Reshaping a nanobody against a Flavobacterium HPF/RaiA protein

The target is an HPF/RaiA family ribosome-associated protein from an unclassified Flavobacterium.

Target sequence: MEIITQFVRTNKNNTAQKLVTEKLELITKHFDWVIRANVIFKEDKVTYGKGKICEIILSCPGVLLFASADNESFEVAIAESIRDLEIQLHKRKSELQTF

Starting nanobody, numbered sequentially along the chain: DVQLVESGGGLVQAGGSLRVSCAASGRSFDRLAIGWFRQAPGKEREFVAAIAGFRGLTYYADSVKGRFTISRDSAKNTVYLQMNSLKPEDTAVYYCAARPMSGYFVYNDAKDYDYWGQGTQVTVSS

Backbone model:
Amino acid sequence: MEIITQFVRTNKNNTAQKLVTEKLELITKHFDWVIRANVIFKEDKVTYGKGKICEIILSCPGVLLFASADNESFEVAIAESIRDLEIQLHKRKSELQTF
Amino acid sequence: DVQLVESGGGLVQAGGSLRVSCAASGRSFDRLAIGWFRQAPGKEREFVAAIAGFRGLTYYADSVKGRFTISRDSAKNTVYLQMNSLKPEDTAVYYCAARPMSGYFVYNDAKDYDYWGQGTQVTVSS
Repeated sequence: MEIITQFVRTNKNNTAQKLVTEKLELITKHFDWVIRANVIFKEDKVTYGKGKICEIILSCPGVLLFASADNESFEVAIAESIRDLEIQLHKRKSELQTF
Repeated sequence: DVQLVESGGGLVQAGGSLRVSCAASGRSFDRLAIGWFRQAPGKEREFVAAIAGFRGLTYYADSVKGRFTISRDSAKNTVYLQMNSLKPEDTAVYYCAARPMSGYFVYNDAKDYDYWGQGTQVTVSS
């Protein structure tokens, strides 16, 4: 699976990039129909007590899985976005098995 | 809540090019997924292309890959479909459709889109 990471209006963070890559590889291990992941890390300084944003799109045949989280750190935002994607991955798997 | 207006349709010879536009009001395209669908007389509406996400990720039907390009101008709140190497089979009414960016999204299913434009006619003569 191809994983593309981008930092928008924030400094590159190798720890966050490594963490999201490891989590994405783990949660998609059993979903071989996922083609690509696009990860956007953003920083929004207008959000009180938060502002570290992790946005993830998983590209699949015919469908997009979208998750976004805004939190105190990229690590927490990653964890929230990954949890959301796990739910969506299982939903899509169930739909592919329904006939 | 969201209004979509297509423009740019017309008559073109086979092998030619045409660009259709979709202008939105009511909500920024940054928070919408936008798709183009087309319907020929007597046929079901079919998926053509979609654009979604902050980066403007693009998706195409196999029948138009390499010939059509979807793009977005966020400042004008407008989505474009550049259609090259047109064939008579591309003749149809082209519809712009939109939905909010949220969770699970079936981008090639017309039923997954909430807002629709009126359509613009594209006719490709042989």

Every structure and every effect described here comes from a computer prediction, and none has been measured.

Q: True or false: the F105R variant is predicted to bind less tightly than the starting nanobody.

A: True, far less tightly. In the binder's CDR3 loop, Phe105 rests against target Leu64, and their backbones share a hydrogen bond. With arginine, the nanobody cannot be placed reliably on the target, probably because a charged group is a poor partner for leucine. The starting design remains the reference, meaning the best so far and the base for the next variant.

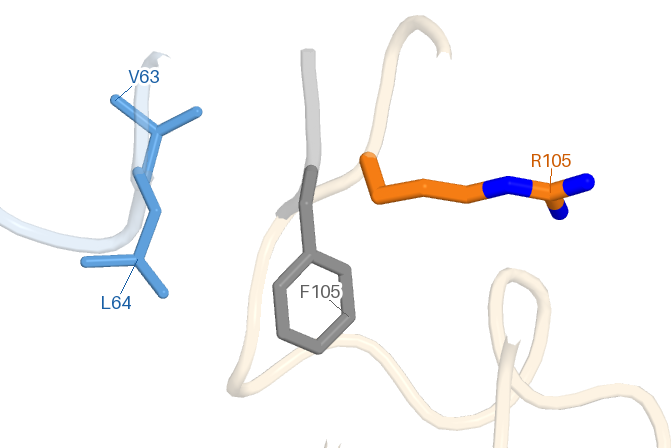
F105R laid onto the reference pose near target Val63 and Leu64, with the old side chain gray, the new one orange and the target's residues blue. In every panel, a dashed line is a polar contact in that particular model; the text follows the consensus of the predictions, so the two can differ.

Q: Is G103T good or bad for predicted binding?

A: Neither. Gly103 in CDR3 makes a backbone hydrogen bond with target Phe66, whereas threonine only grazes target Leu64, Phe66 and Gln88. Next door, binder Tyr104 gains packing against target Gln88 and loses a hydrogen bond to target Arg92. The changes may offset each other, and glycine stays.

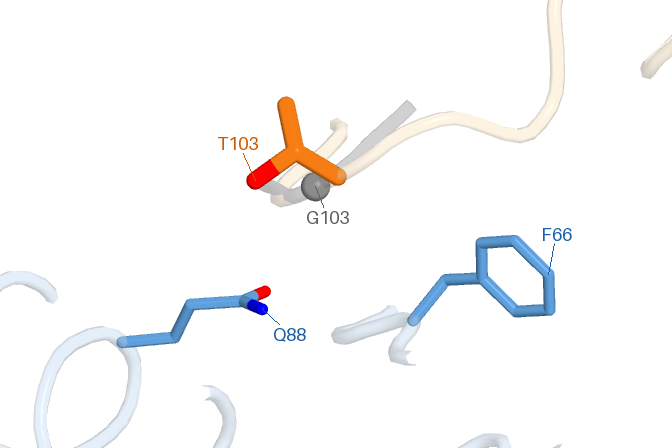
G103T with target Phe66 and Gln88.

Q: In short, what is the expected effect of G53Q on binding?

A: It is expected to enhance binding. Gly53 in CDR2 just brushes target Ile57, and glutamine makes equally faint contact with target Glu55 and Phe66. The benefit may be indirect, since binder Phe54 moves from target Val8 to the hydrophobic pair Ile57 and Phe66. This variant becomes the reference.

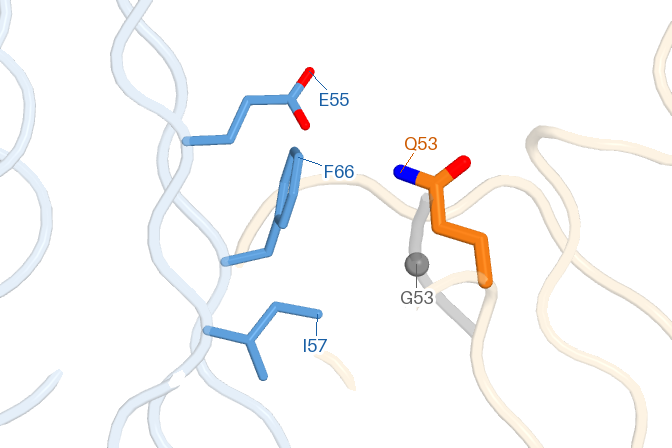
G53Q with target Glu55, Ile57 and Phe66.

Q: Would Y104E make a stronger or weaker binder?

A: Weaker, by the prediction. Tyr104 in CDR3 lies against target Val63, Leu65, Gln88, Lys91, Arg92 and Glu95, and hydrogen bonds to the last. Glutamate keeps the Val63 and Leu65 contacts and forms a salt bridge with Arg92, but brings its negative charge close to Glu95. Binder Tyr107 also loses its backbone bond to target Gly62. The salt bridge apparently cannot repay these costs, so tyrosine stays.

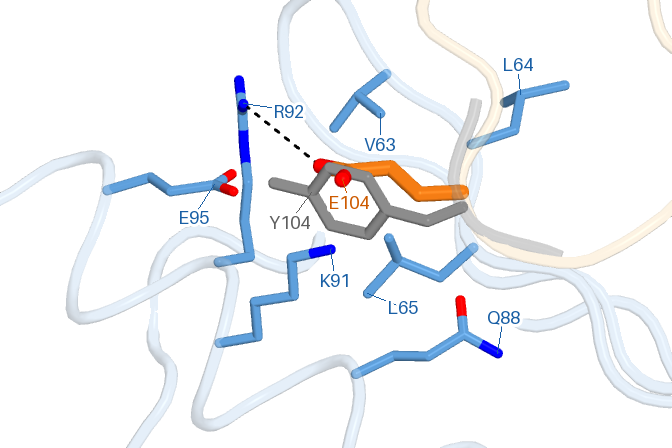
Y104E among target Val63, Leu65, Gln88, Lys91, Arg92 and Glu95.

Q: What does F54Y/F105Y/Y107L do to binding?

A: It greatly weakens predicted binding, leaving no dependable model of the complex. In the reference, binder Phe54 touches target Ile40, Ile57 and Phe66, binder Phe105 covers target Leu64, and Tyr107 in CDR3 lies along target Gly62, Val63 and Leu64. Adding two hydroxyls and removing a ring may spoil this largely nonpolar fit, but no single substitution can be blamed. None is kept.

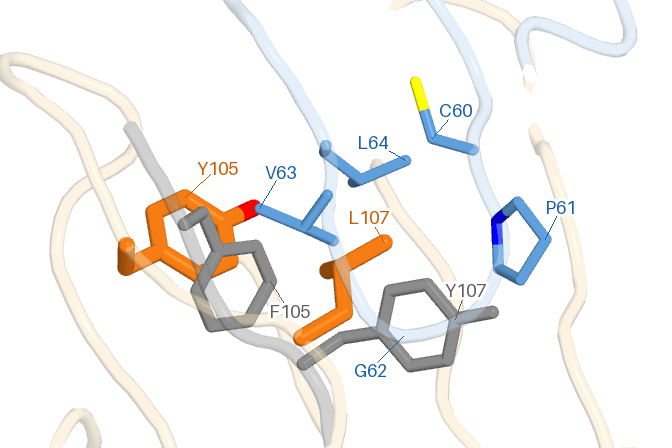
F105Y and Y107L laid onto the reference pose beside target Cys60 through Leu64.

Q: What does M101E/Y107W do to affinity for the target?

A: It sharply reduces predicted affinity. Met101 in CDR3 sits against target Ile57, Leu64 and Phe66, while binder Tyr107 hydrogen bonds to the backbone of target Gly62. The variant adds charge at one site and bulk at the other, and its position on the target becomes uncertain. The two effects cannot be separated here, and the reference stands.

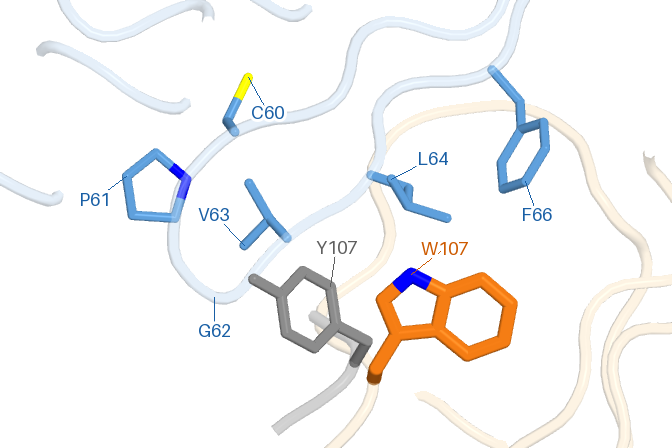
Y107W with target Cys60 through Leu64 and Phe66.

Q: True or false: the L57K variant is predicted to bind less tightly than the reference.

A: True, by a wide margin. Leu57 in CDR2 nestles against target Asn38 and Ile57, and with lysine no convincing arrangement emerges. Burying a charge beside the target's isoleucine is a plausible cost. Leucine stays.

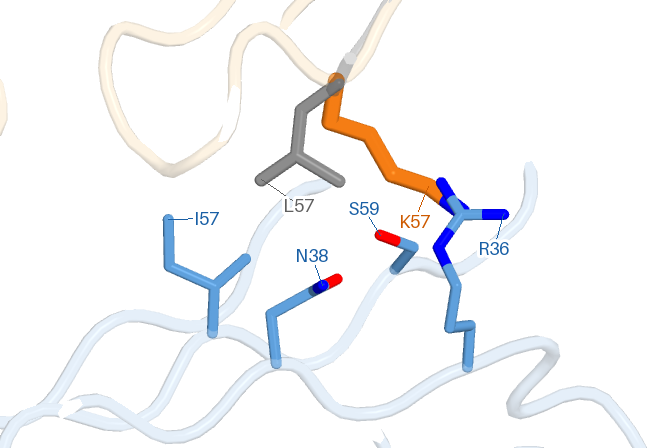
L57K laid onto the reference pose near target Arg36, Asn38, Ile57 and Ser59.

Q: Good or bad for binding: N108K?

A: Very bad, in the prediction. Asn108 in CDR3 only skims target Gly62, yet the lysine variant has no reliable docking position. So light a contact does not explain so large a loss. Asparagine is retained.

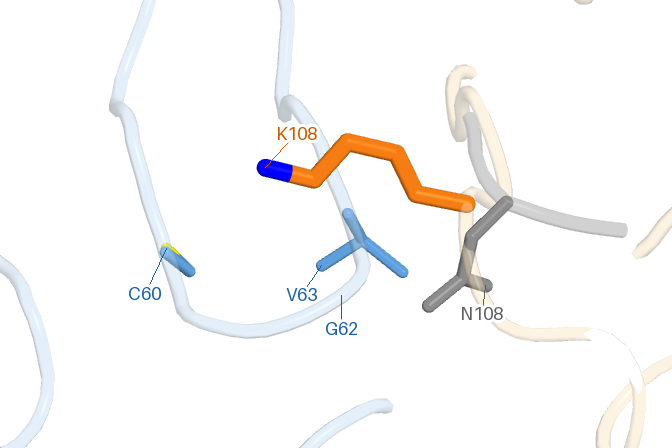
N108K with target Cys60, Gly62 and Val63.

Q: Briefly, what effect on binding is expected from Q53G/R55V/M101E?

A: It is expected to enhance binding. In CDR2, the restored Gly53 brushes target Ile57, and Val55 lightly meets target Gln6, where arginine has no steady partner. Binder Glu101 keeps methionine's contact with target Phe66 but not those with Ile57 and Leu64. Binder Phe54 returns from target Ile57 and Phe66 to Val8, while binder Phe105 picks up Phe66. The credit belongs to the set, which becomes the reference.

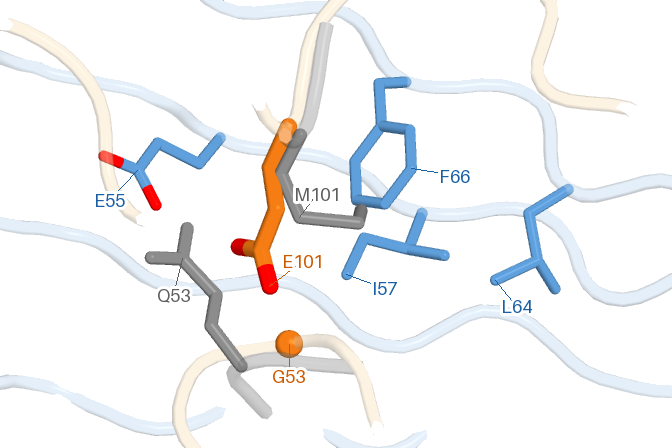
Q53G and M101E with target Glu55, Ile57, Leu64 and Phe66.

Q: With E101V, is the result a stronger or weaker binder?

A: It is predicted to be much weaker. Valine touches target Phe66 as glutamate does, and binder Phe54 and Val55 even gain contacts with target Lys42 and Ile40, respectively. The contacts do not account for the drop, a reminder that more packing need not mean a better design. Glu101 stays.

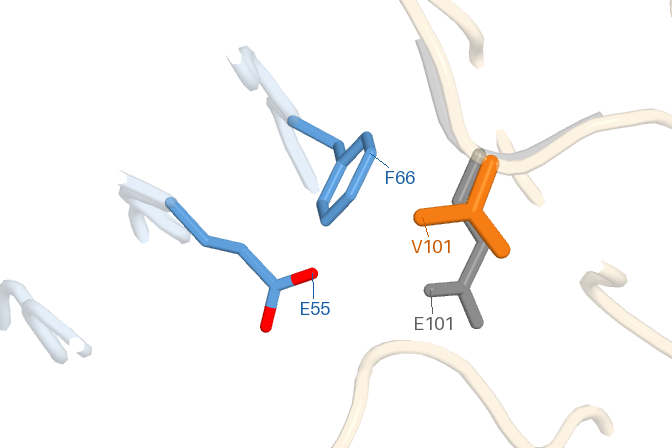
E101V near target Glu55 and Phe66, with the reference laid onto the variant's pose.

Q: What does V55G/Y104L/Y107G do to binding?

A: It severely weakens modelled binding, and no trustworthy pose remains. Binder Val55 has little contact to lose, but Tyr104 and Tyr107 together cover target Gly62 through Leu65 and part of a helix, and both make hydrogen bonds. Losing the two rings is a likely cause, though the substitutions are not tested separately. The reference is unchanged.

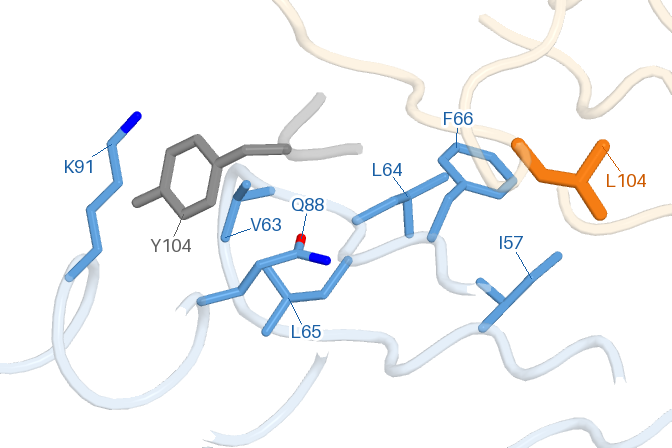
Y104L laid onto the reference pose near target Val63, Leu65, Gln88 and Lys91.

Q: How does Y107R change affinity for the target?

A: It reduces computed affinity a great deal. Binder Tyr107 spreads over target Gly62, Val63 and Leu64 and hydrogen bonds to the glycine's backbone, whereas arginine leaves the complex poorly defined. A flexible, charged chain probably cannot stand in for a broad ring on this uncharged stretch. The variant is dropped.

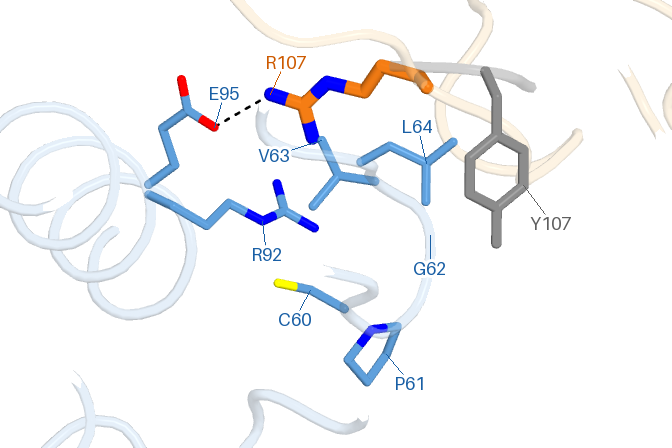
Y107R with target Cys60 through Leu64, Arg92 and Glu95.

Q: True or false: the E101R variant is predicted to bind less tightly than the reference.

A: True, much less tightly. Binder Glu101 leans on target Phe66, but arginine finds no lasting partner. Binder Val106 gains contact with target Val63, while Arg31 in CDR1 loses its salt bridge to target Glu55. The charge reversal seems to disturb more than its own site, and it is not kept.

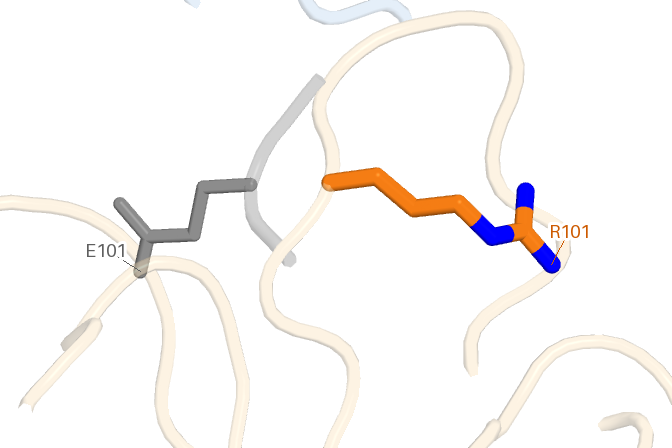
E101R, with the reference laid onto the variant's pose.

Q: Is Y107W on its own good or bad for binding?

A: Good, according to the prediction. Tryptophan lies on target Gly62 and Val63, without tyrosine's hydrogen bond or Leu64 contact. Binder Leu57 shifts from target Asn38 and Ile57 onto Leu64, and binder Tyr59 loses its hydrogen bond to target Ser59. The larger ring and rearranged packing may outweigh the lost bonds, and this becomes the reference. It differs from the earlier M101E/Y107W variant only at binder positions 53 and 55, so the surrounding sequence evidently matters.

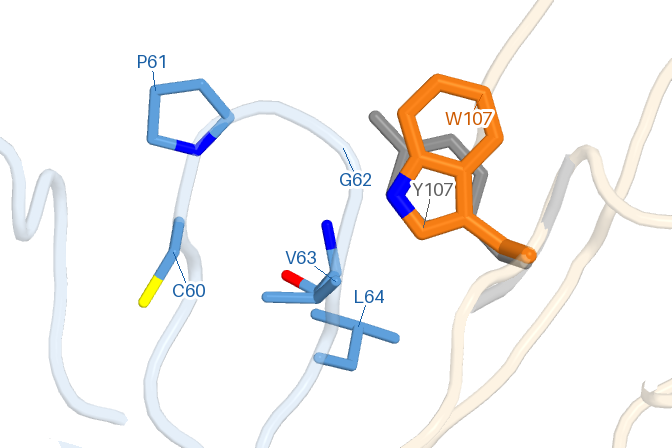
Y107W with target Cys60 through Leu64.

Q: What is the expected effect of S102R on binding?

A: Essentially none is expected. Serine and arginine at this CDR3 position both make only glancing contact with target Phe66, so the added length and charge seem to find no use. The reference keeps serine.

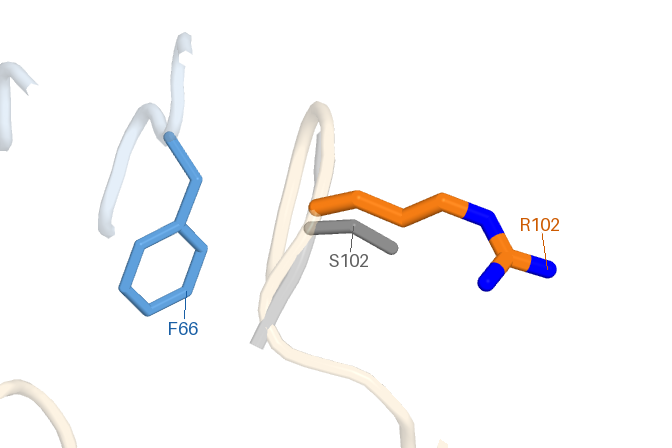
S102R with target Phe66.

Q: Would V106I give a stronger or weaker binder?

A: Neither, as predicted binding is comparable. Val106 in CDR3 rests on target Val63, while isoleucine only grazes target Gly62 and Val63. The extra carbon appears to add nothing, and the substitution is not carried forward.

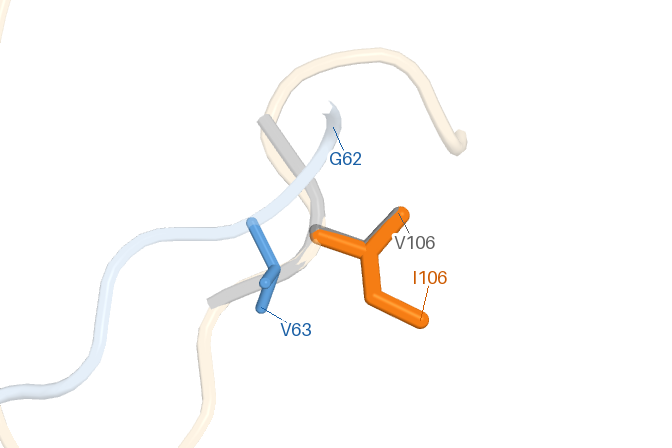
V106I with target Gly62 and Val63.

Q: What does E101G do to binding?

A: It weakens predicted binding drastically. Without a side chain, binder position 101 loses its hold on target Phe66, and binder Phe105 loses that contact too. Binder Leu57 slips from target Leu64 back to Ile57. Glutamate may help set the loop's shape, since valine fares badly even while touching Phe66. Glu101 stays.

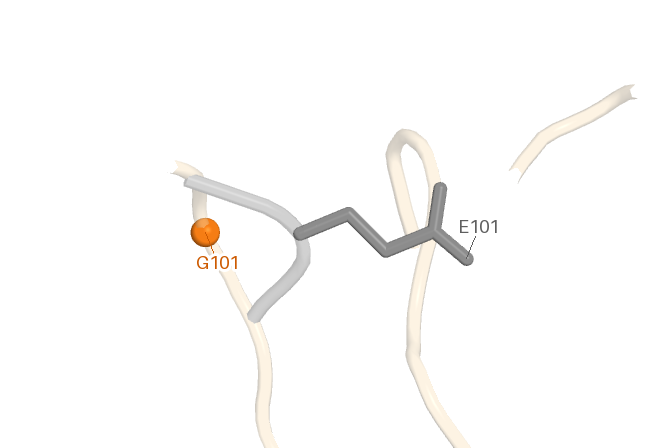
E101G, with the reference laid onto the variant's pose.

Q: What does S102R/V106R do to affinity for the target?

A: It raises predicted affinity. Binder Arg102, like serine, merely brushes target Phe66. Binder Arg106 preserves valine's packing against target Val63 and adds a salt bridge to target Glu95, despite the like charge of target Lys91 nearby. Because S102R alone changes little, V106R is the likelier source of the gain. Both are carried forward.

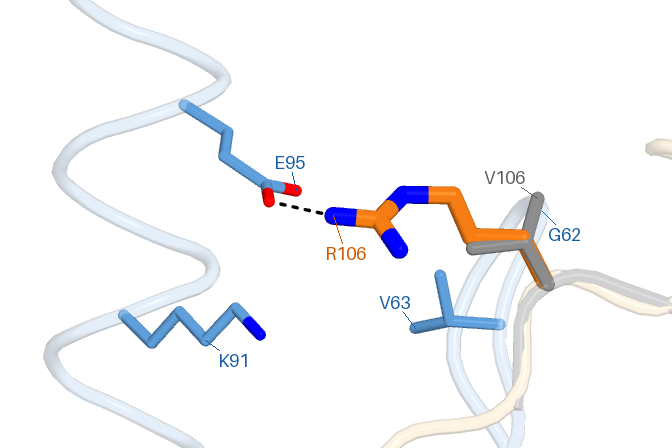
V106R with target Gly62, Val63, Lys91 and Glu95.

That last variant is the best overall. It carries R55V/M101E/S102R/V106R/Y107W, has a confidently modelled interface and is predicted to bind far better than the starting nanobody.

Final sequence: DVQLVESGGGLVQAGGSLRVSCAASGRSFDRLAIGWFRQAPGKEREFVAAIAGFVGLTYYADSVKGRFTISRDSAKNTVYLQMNSLKPEDTAVYYCAARPERGYFRWNDAKDYDYWGQGTQVTVSS

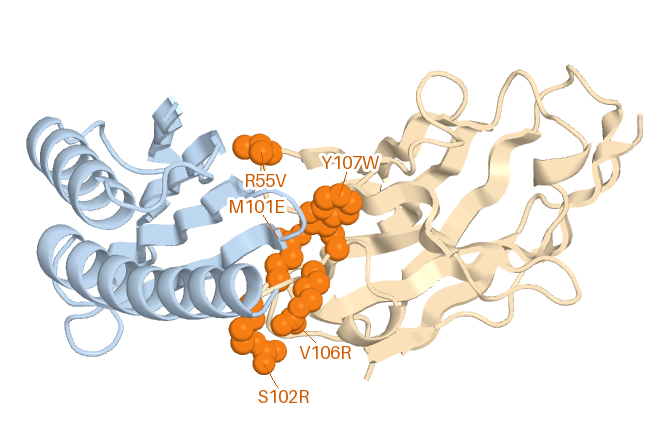
The whole final complex, with the target pale blue, the binder pale orange and the side chains that differ from the start as orange spheres.

The predictions favor a CDR3 that runs along the target strand from Val63 to Phe66, with binder Gly103 and Phe105 bonding to its backbone, and that covers it with aromatic side chains. Binder Tyr104 spans the strand and the target helix bearing Lys91, Arg92 and Glu95. Binder Phe105 covers target Leu64 and Phe66, and tryptophan at binder position 107 suits target Gly62 and Val63, at least alongside binder Gly53 and Val55. In CDR2, Phe54, Leu57 and Tyr59 add hydrophobic packing on the target's strands.

Charge is favored at particular sites: binder Arg106 pairs with target Glu95, and binder Arg31 with target Glu55. At binder position 101, glutamate does far better than valine, arginine or glycine, for reasons the contacts only partly reveal, while position 102 accepts serine or arginine. The predictions argue against lysine at binder positions 57 and 108, arginine at 105 and 107, glutamate at 104, and stripping the rings from CDR3. They also favor retesting a substitution when the rest of the binder changes, since a pair that fails in one setting can belong to the best design in another.